Side-chain recognition in a minibinder against a PadR-type regulator

The target is a bacterial protein, transcription regulator PadR N-terminal domain-containing protein.

Target sequence: MKDLEEKAQRFLPLTESTYYILISLVEPGHGYGIMQNVAAVSGDRVRLGPGTLYGALTNMLRQGLIERAGERALEGERRKVYALTGLGRAVVLLECERLEALSRIGRKAAARLAAGEKES

Starting binder sequence: MSAAEKLAQLRRDFPRLRKAYYAGDTSVDGEPARLLSSADALYKATGSPKVRRALRAMLRQFL

Here is the predicted structure of the unmutated complex.
Amino acid sequence: MKDLEEKAQRFLPLTESTYYILISLVEPGHGYGIMQNVAAVSGDRVRLGPGTLYGALTNMLRQGLIERAGERALEGERRKVYALTGLGRAVVLLECERLEALSRIGRKAAARLAAGEKES
Amino acid sequence: MSAAEKLAQLRRDFPRLRKAYYAGDTSVDGEPARLLSSADALYKATGSPKVRRALRAMLRQFL
Repeated sequence: MKDLEEKAQRFLPLTESTYYILISLVEPGHGYGIMQNVAAVSGDRVRLGPGTLYGALTNMLRQGLIERAGERALEGERRKVYALTGLGRAVVLLECERLEALSRIGRKAAARLAAGEKES
Repeated sequence: MSAAEKLAQLRRDFPRLRKAYYAGDTSVDGEPARLLSSADALYKATGSPKVRRALRAMLRQFL
């Protein structure tokens, strides 16, 4: 059914931080790993502090975008593991489509700007 | 507030928030985010091993 997709549409557009957090959870992961992944994939342009991440994860849990998927031992410590829900997956997929469409349009404009710059 | 005073406040707040967490007390929602942000900022400002240890304990508890 399309009910999930319609519900997911209501979350778009995502902030950049929300987007990076959600895509970092394509595989289940723990909060510290999310912080590291977001910094890495964004080239440090998006830097999540632990308080900001805590608030974001708490909100995403309440919204039903992510869920607790148990705990995992890491370096002798037990860590909370988060995973995308079905709704969270739908949101990521729709946002990726939205961004791809925007990028395609932008590339056409950029090509025209570059051509005009050469004539100047 | 001095770095020492900030650390002392964090050391008072963390056990209280941990206890509230285990008790299921929702009246303190939002405070863990502020605690983590304060500890992180203090560590970045000081590089202190004591602050780093406190922050790591808080990360284990809340993240």

All structures and outcomes described here are computed predictions, and none has been tested experimentally.

The first mutant, Asp40Gln in helix 2 of the binder, underperforms the starting design in silico. The aspartate rests against target Pro50, whereas with glutamine the binder has no reliably predicted placement. The shorter side chain or its negative charge may matter here. The starting design remains the baseline, the best design so far, on which each edit is made.

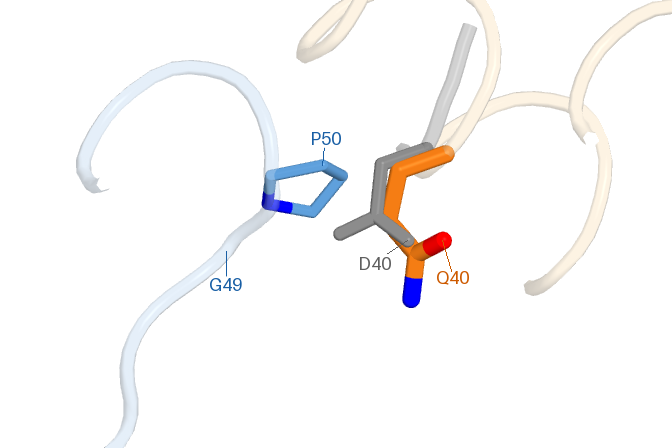
Asp40Gln beside target Gly49 and Pro50, with the old side chain in gray, the new one in orange and target residues in blue. Each close-up shows one of several predicted models, with close polar atoms joined by dashes; the text follows the consensus of the predictions, so the two can differ.

With Leu59Met, in helix 3, computed binding goes up. Leucine touches only Pro50 of the target, while methionine keeps that contact and also reaches Tyr32 and Met35. Its longer, flexible side chain probably follows this nonpolar surface more closely. The edit joins the baseline.

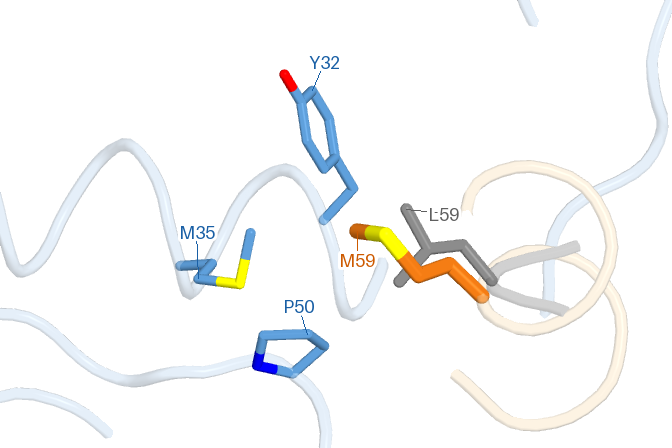
Leu59Met with target Tyr32, Met35 and Pro50.

Leu63Glu, at the binder's C-terminus, is predicted to be severely damaging. The leucine lies against target Pro50, Leu53 and Tyr54 and makes a backbone hydrogen bond to Tyr82. The mutant yields no dependable model of the complex, plausibly because a carboxylate is costly to bury among nonpolar groups. Leucine stays.

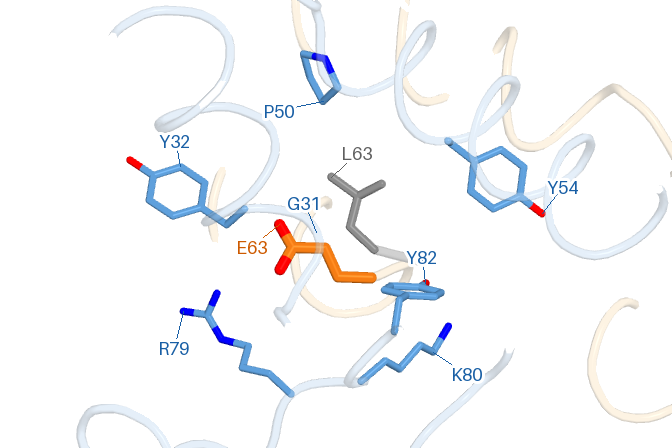
Leu63Glu laid onto the baseline pose, with target residues including Pro50, Tyr54 and Tyr82.

The predicted effect of Pro32Phe, in helix 2, is strongly negative. The compact proline ring sits against target Tyr54, but with phenylalanine the binder's position becomes uncertain. A large, projecting ring may not fit the space beside the tyrosine, and the edit is dropped.

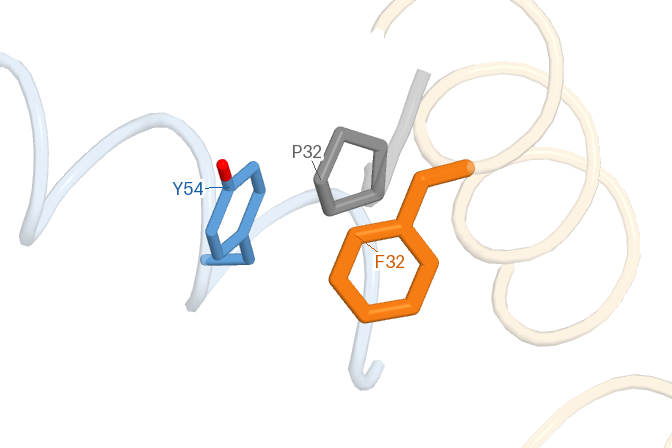
Pro32Phe next to target Tyr54.

Pro15Ala, in helix 1, is predicted to destabilize the complex. Neither residue makes a lasting contact with the target, yet binder Met59 loses target Tyr32, and binder Phe62 loses target Tyr54. The effect appears indirect, perhaps arising from the way proline shapes the first helix. Proline is retained.

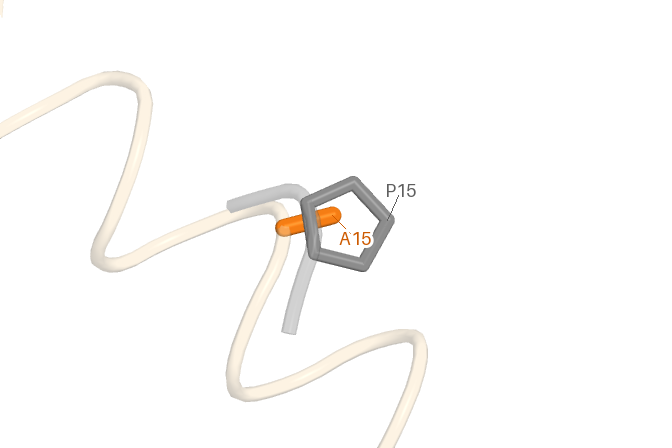
Pro15Ala, with the old binder laid onto the new pose and no target residue near enough to draw.

Computed binding goes down with Leu63Phe. The phenylalanine keeps the leucine's contacts with target Pro50, Leu53 and Tyr54 and adds Gly31 and Leu57, but the backbone hydrogen bond to Tyr82 disappears. The bulkier ring may displace the end of the binder chain, so that it touches more of the target while fitting less well. The baseline is unchanged.

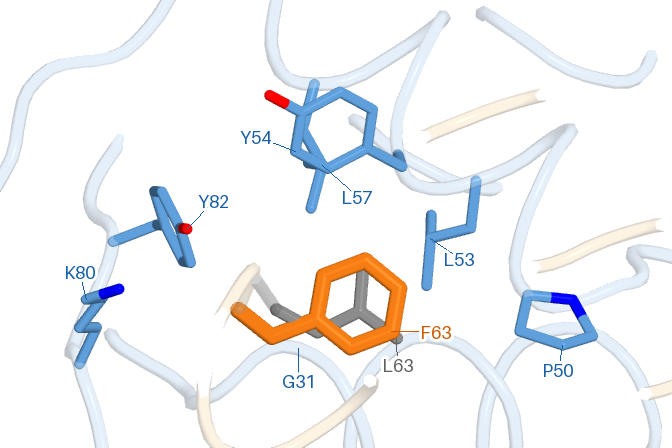
Leu63Phe among target Gly31, Pro50, Leu53, Tyr54, Leu57, Lys80 and Tyr82.

Pro32Ile outperforms the baseline in silico. Like proline, isoleucine leans on target Tyr54. The main difference appears a helical turn away, where binder Asp29 now hydrogen-bonds to Tyr54 and lies against both it and target Thr58, although binder Met59 loses target Tyr32. Isoleucine keeps nonpolar bulk close to the backbone and restores the amide hydrogen that proline lacks, which may let this part of helix 2 settle against the target. The edit is carried forward with Leu59Met.

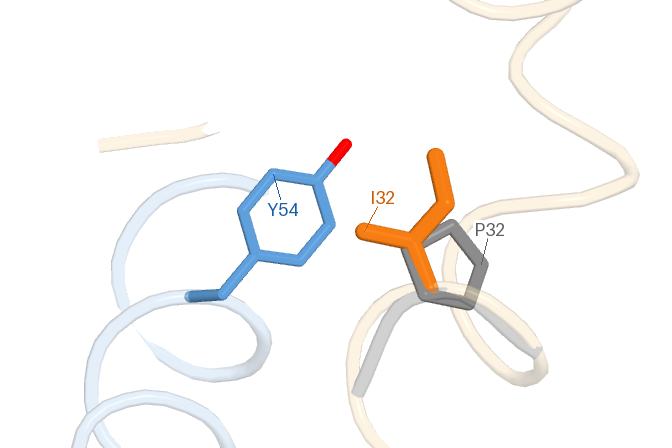
Pro32Ile next to target Tyr54.

Tyr21Phe, in helix 1, is predicted to stabilize the complex. Both rings contact target Tyr54 and Lys80, but phenylalanine also meets Arg79 and forms a backbone hydrogen bond with it. Elsewhere, binder Tyr22 reaches target Gly76 and binder Arg60 gains a backbone hydrogen bond to Lys80, while binder Leu63 leaves Tyr54. Removing the hydroxyl probably lets the ring sit more snugly along the hydrocarbon stems of the two basic residues. This mutant becomes the baseline.

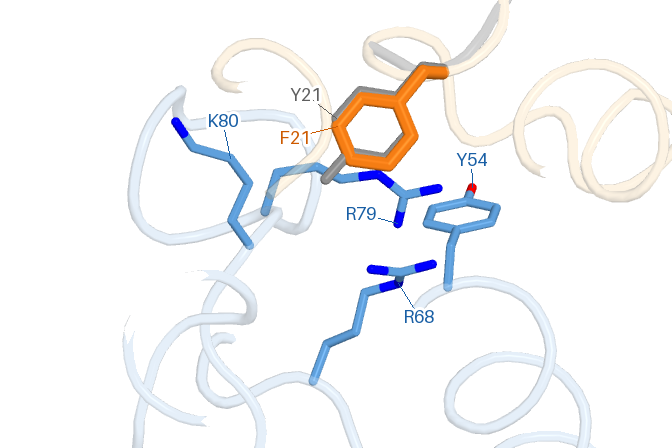
Tyr21Phe, with the old binder laid onto the new pose, near target Tyr54, Arg68, Arg79 and Lys80.

Gln61Val, in helix 3, is predicted to be tolerated, with essentially no net change. Either side chain only grazes target Lys80. Binder Met59 and Leu63 gain contacts, while binder Phe21 and Tyr22 lose theirs with target Arg79 and Gly76, respectively, and these shifts may offset one another. The baseline keeps glutamine.

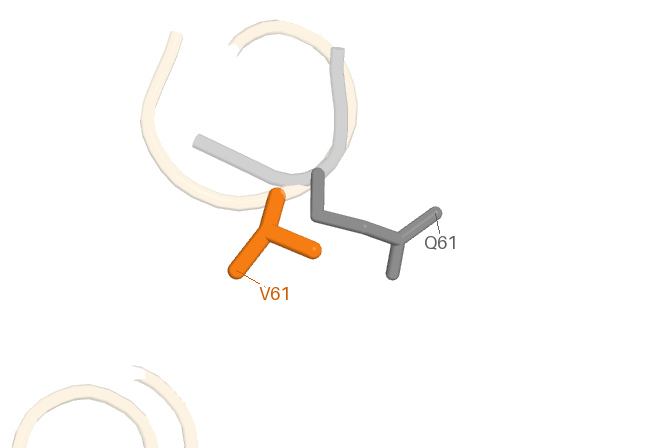
Gln61Val, with no target residue near enough to draw.

With Leu36His, in helix 2, computed binding goes down sharply. Leucine covers target Pro50, Gly51 and Tyr54, and the histidine mutant has no well-defined bound arrangement. Because glycine lacks a side chain, this patch probably offers a shallow seat that suits an aliphatic group better than a rigid, polar ring. The edit is discarded.

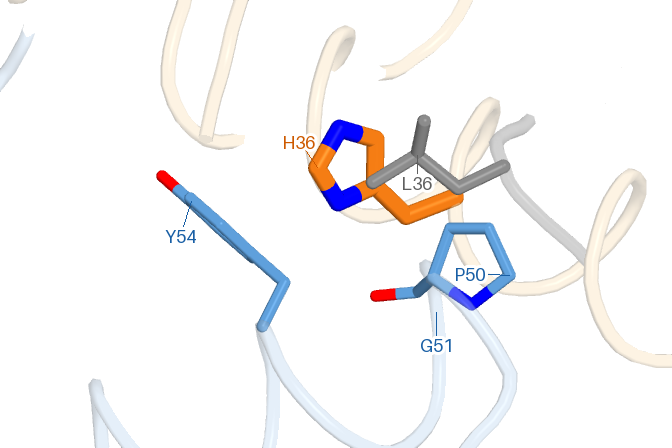
Leu36His facing target Pro50, Gly51 and Tyr54.

The predicted effect of Phe21Asn is negative. Asparagine hydrogen-bonds to target Tyr54 and Lys80, but gives up the ring's packing against those residues and Arg79. Binder Arg60 also loses its backbone hydrogen bond to Lys80 and comes near the positive charge of Arg79, which should repel it. The new polar bonds apparently do not repay the lost nonpolar surface, and phenylalanine stays.

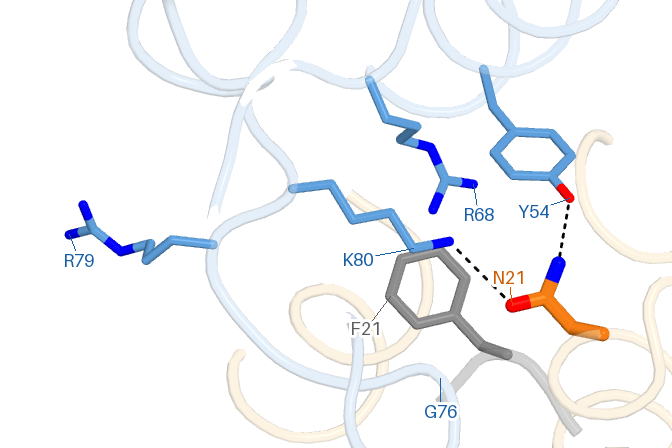
Phe21Asn with target Tyr54, Arg68, Gly76, Arg79 and Lys80.

Ser37Thr, in helix 2, leaves computed binding about the same. Serine and threonine alike just brush target Gly51 and Thr52, so the added methyl group seems to find little to grip or obstruct. The edit is not adopted.

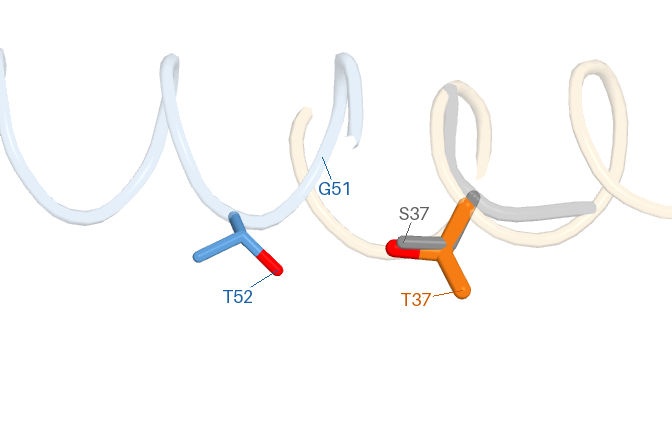
Ser37Thr near target Gly51 and Thr52.

Ile32Phe underperforms in silico by a wide margin. Isoleucine is seated on target Tyr54, whereas the mutant cannot be placed with any certainty. Phenylalanine has now fared poorly here in two backgrounds, which supports the idea that space is limited. Isoleucine remains.

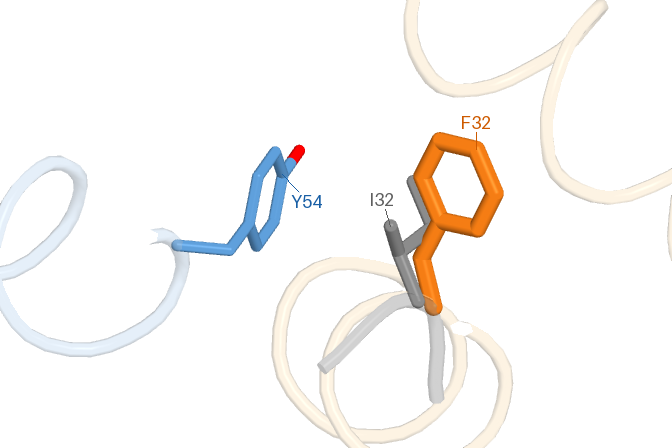
Ile32Phe laid onto the baseline pose beside target Tyr54.

Ile32Leu is predicted to destabilize the complex greatly. Leucine still touches target Tyr54, but binder Phe21 loses both its packing and its backbone hydrogen bond with target Arg79. Binder Tyr22 moves from target Gly76 to Arg78, and binder Arg60 approaches the similarly charged Arg79. Since leucine and isoleucine are isomers, shape is the likely cause: branching one carbon farther out may shift the binder enough to disturb these contacts. The baseline stands.

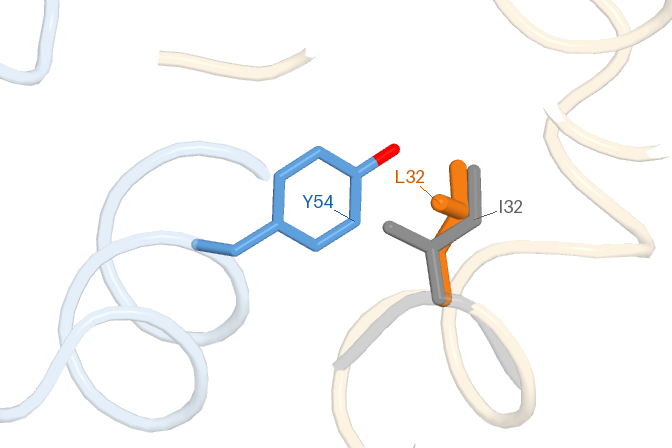
Ile32Leu next to target Tyr54.

For Ile32Lys, the predicted effect is strongly negative. In place of the isoleucine's contact with target Tyr54, there is no trustworthy model of the interface. A long, charged side chain is presumably a poor substitute for a compact nonpolar one, and the edit is set aside.

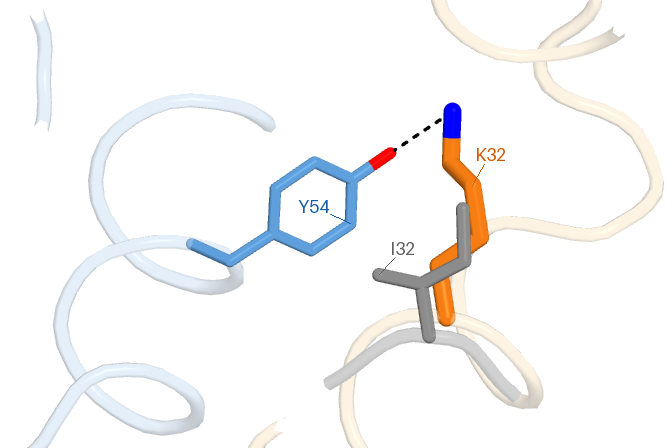
Ile32Lys next to target Tyr54.

Asp40Ile is predicted to be damaging. Isoleucine preserves the contact with target Pro50, binder Met59 regains target Tyr32 and Met35, and binder Leu63 regains target Tyr54, so the contacts do not explain the result. Both replacements at this position remove a negative charge, which may be the common cause. Aspartate is kept.

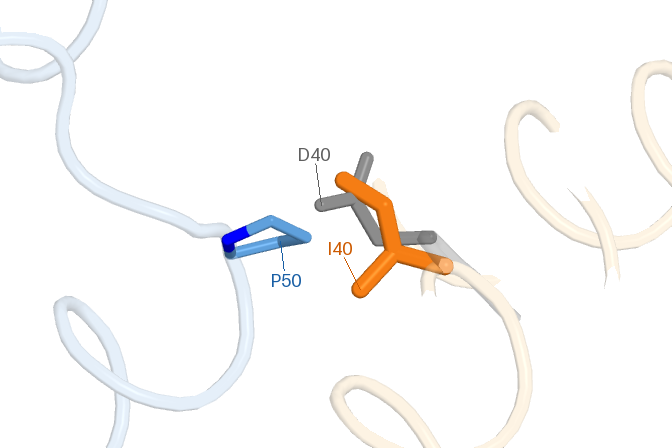
Asp40Ile beside target Pro50.

Computed binding goes down steeply with Asp29Ala, in helix 2. The aspartate hydrogen-bonds to target Tyr54 and nestles against it and Thr58, while alanine scarcely reaches Tyr54. Binder Phe21 also loses its hold on target Tyr54 and Arg79, suggesting that the carboxylate helps align the neighboring interface. The edit is not carried forward.

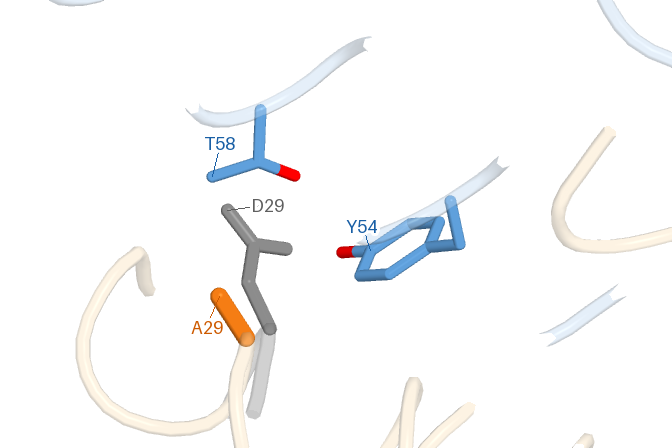
Asp29Ala with target Tyr54 and Thr58.

Leu36Ser is predicted to be highly damaging. Where leucine spans target Pro50, Gly51 and Tyr54, serine leaves the binding mode unresolved. A small polar residue thus fares poorly here, as the larger histidine does, which points to a need for nonpolar coverage. Leucine is retained.

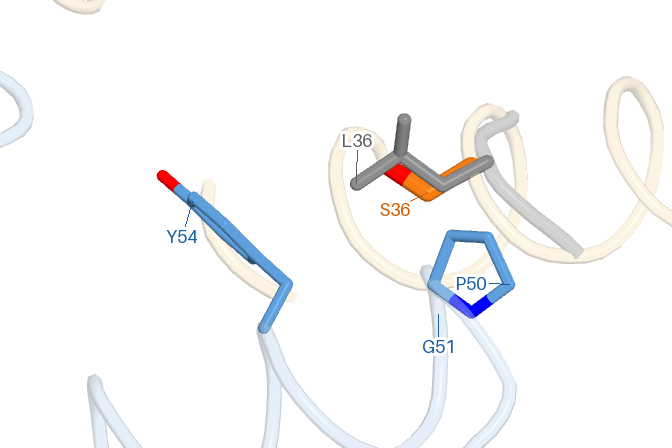
Leu36Ser laid onto the baseline pose, with target Pro50, Gly51 and Tyr54.

The best design overall is Tyr21Phe/Pro32Ile/Leu59Met. It far outperforms the starting design in silico, and its interface is predicted with confidence.

Final binder sequence: MSAAEKLAQLRRDFPRLRKAFYAGDTSVDGEIARLLSSADALYKATGSPKVRRALRAMMRQFL

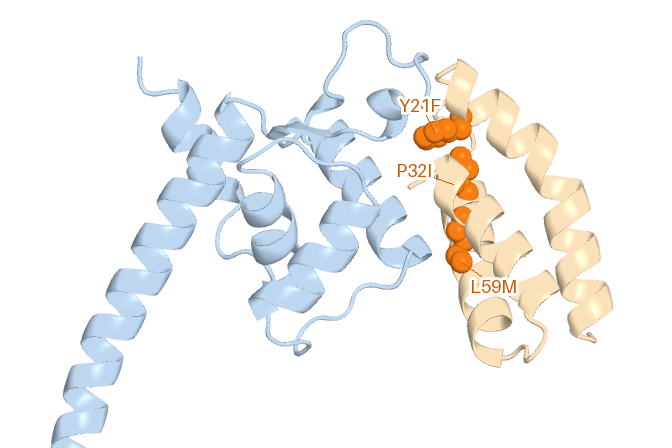
The whole final complex, with the target in pale blue, the binder in pale orange and the side chains that differ from the start as orange spheres.

Against this target, the predictions favor a binder that surrounds target Pro50, Gly51 and Tyr54 with closely fitting nonpolar side chains. On the binder, that means leucine at 36, isoleucine at 32, methionine at 59 and leucine at 63, whose backbone in the final model hydrogen-bonds to that of target Gly31 and Tyr32. Phenylalanine at binder position 21 links target Tyr54 to Arg79 and Lys80. Aspartate is preferred at binder position 29, where it hydrogen-bonds to Tyr54, and at 40, beside Pro50. Binder Arg56 and Arg60 add hydrogen bonds to target Tyr32 and Lys80, respectively, although no mutant tests them.

The peripheral binder positions 37 and 61 accept the edits tried. The predictions disfavor polar or charged replacements at 21, 32, 36 and 63, phenylalanine at 32 or 63, and alanine in place of Pro15 or Asp29. Hydrophobicity alone appears insufficient, most clearly at position 32, where even leucine in place of isoleucine carries a large predicted cost.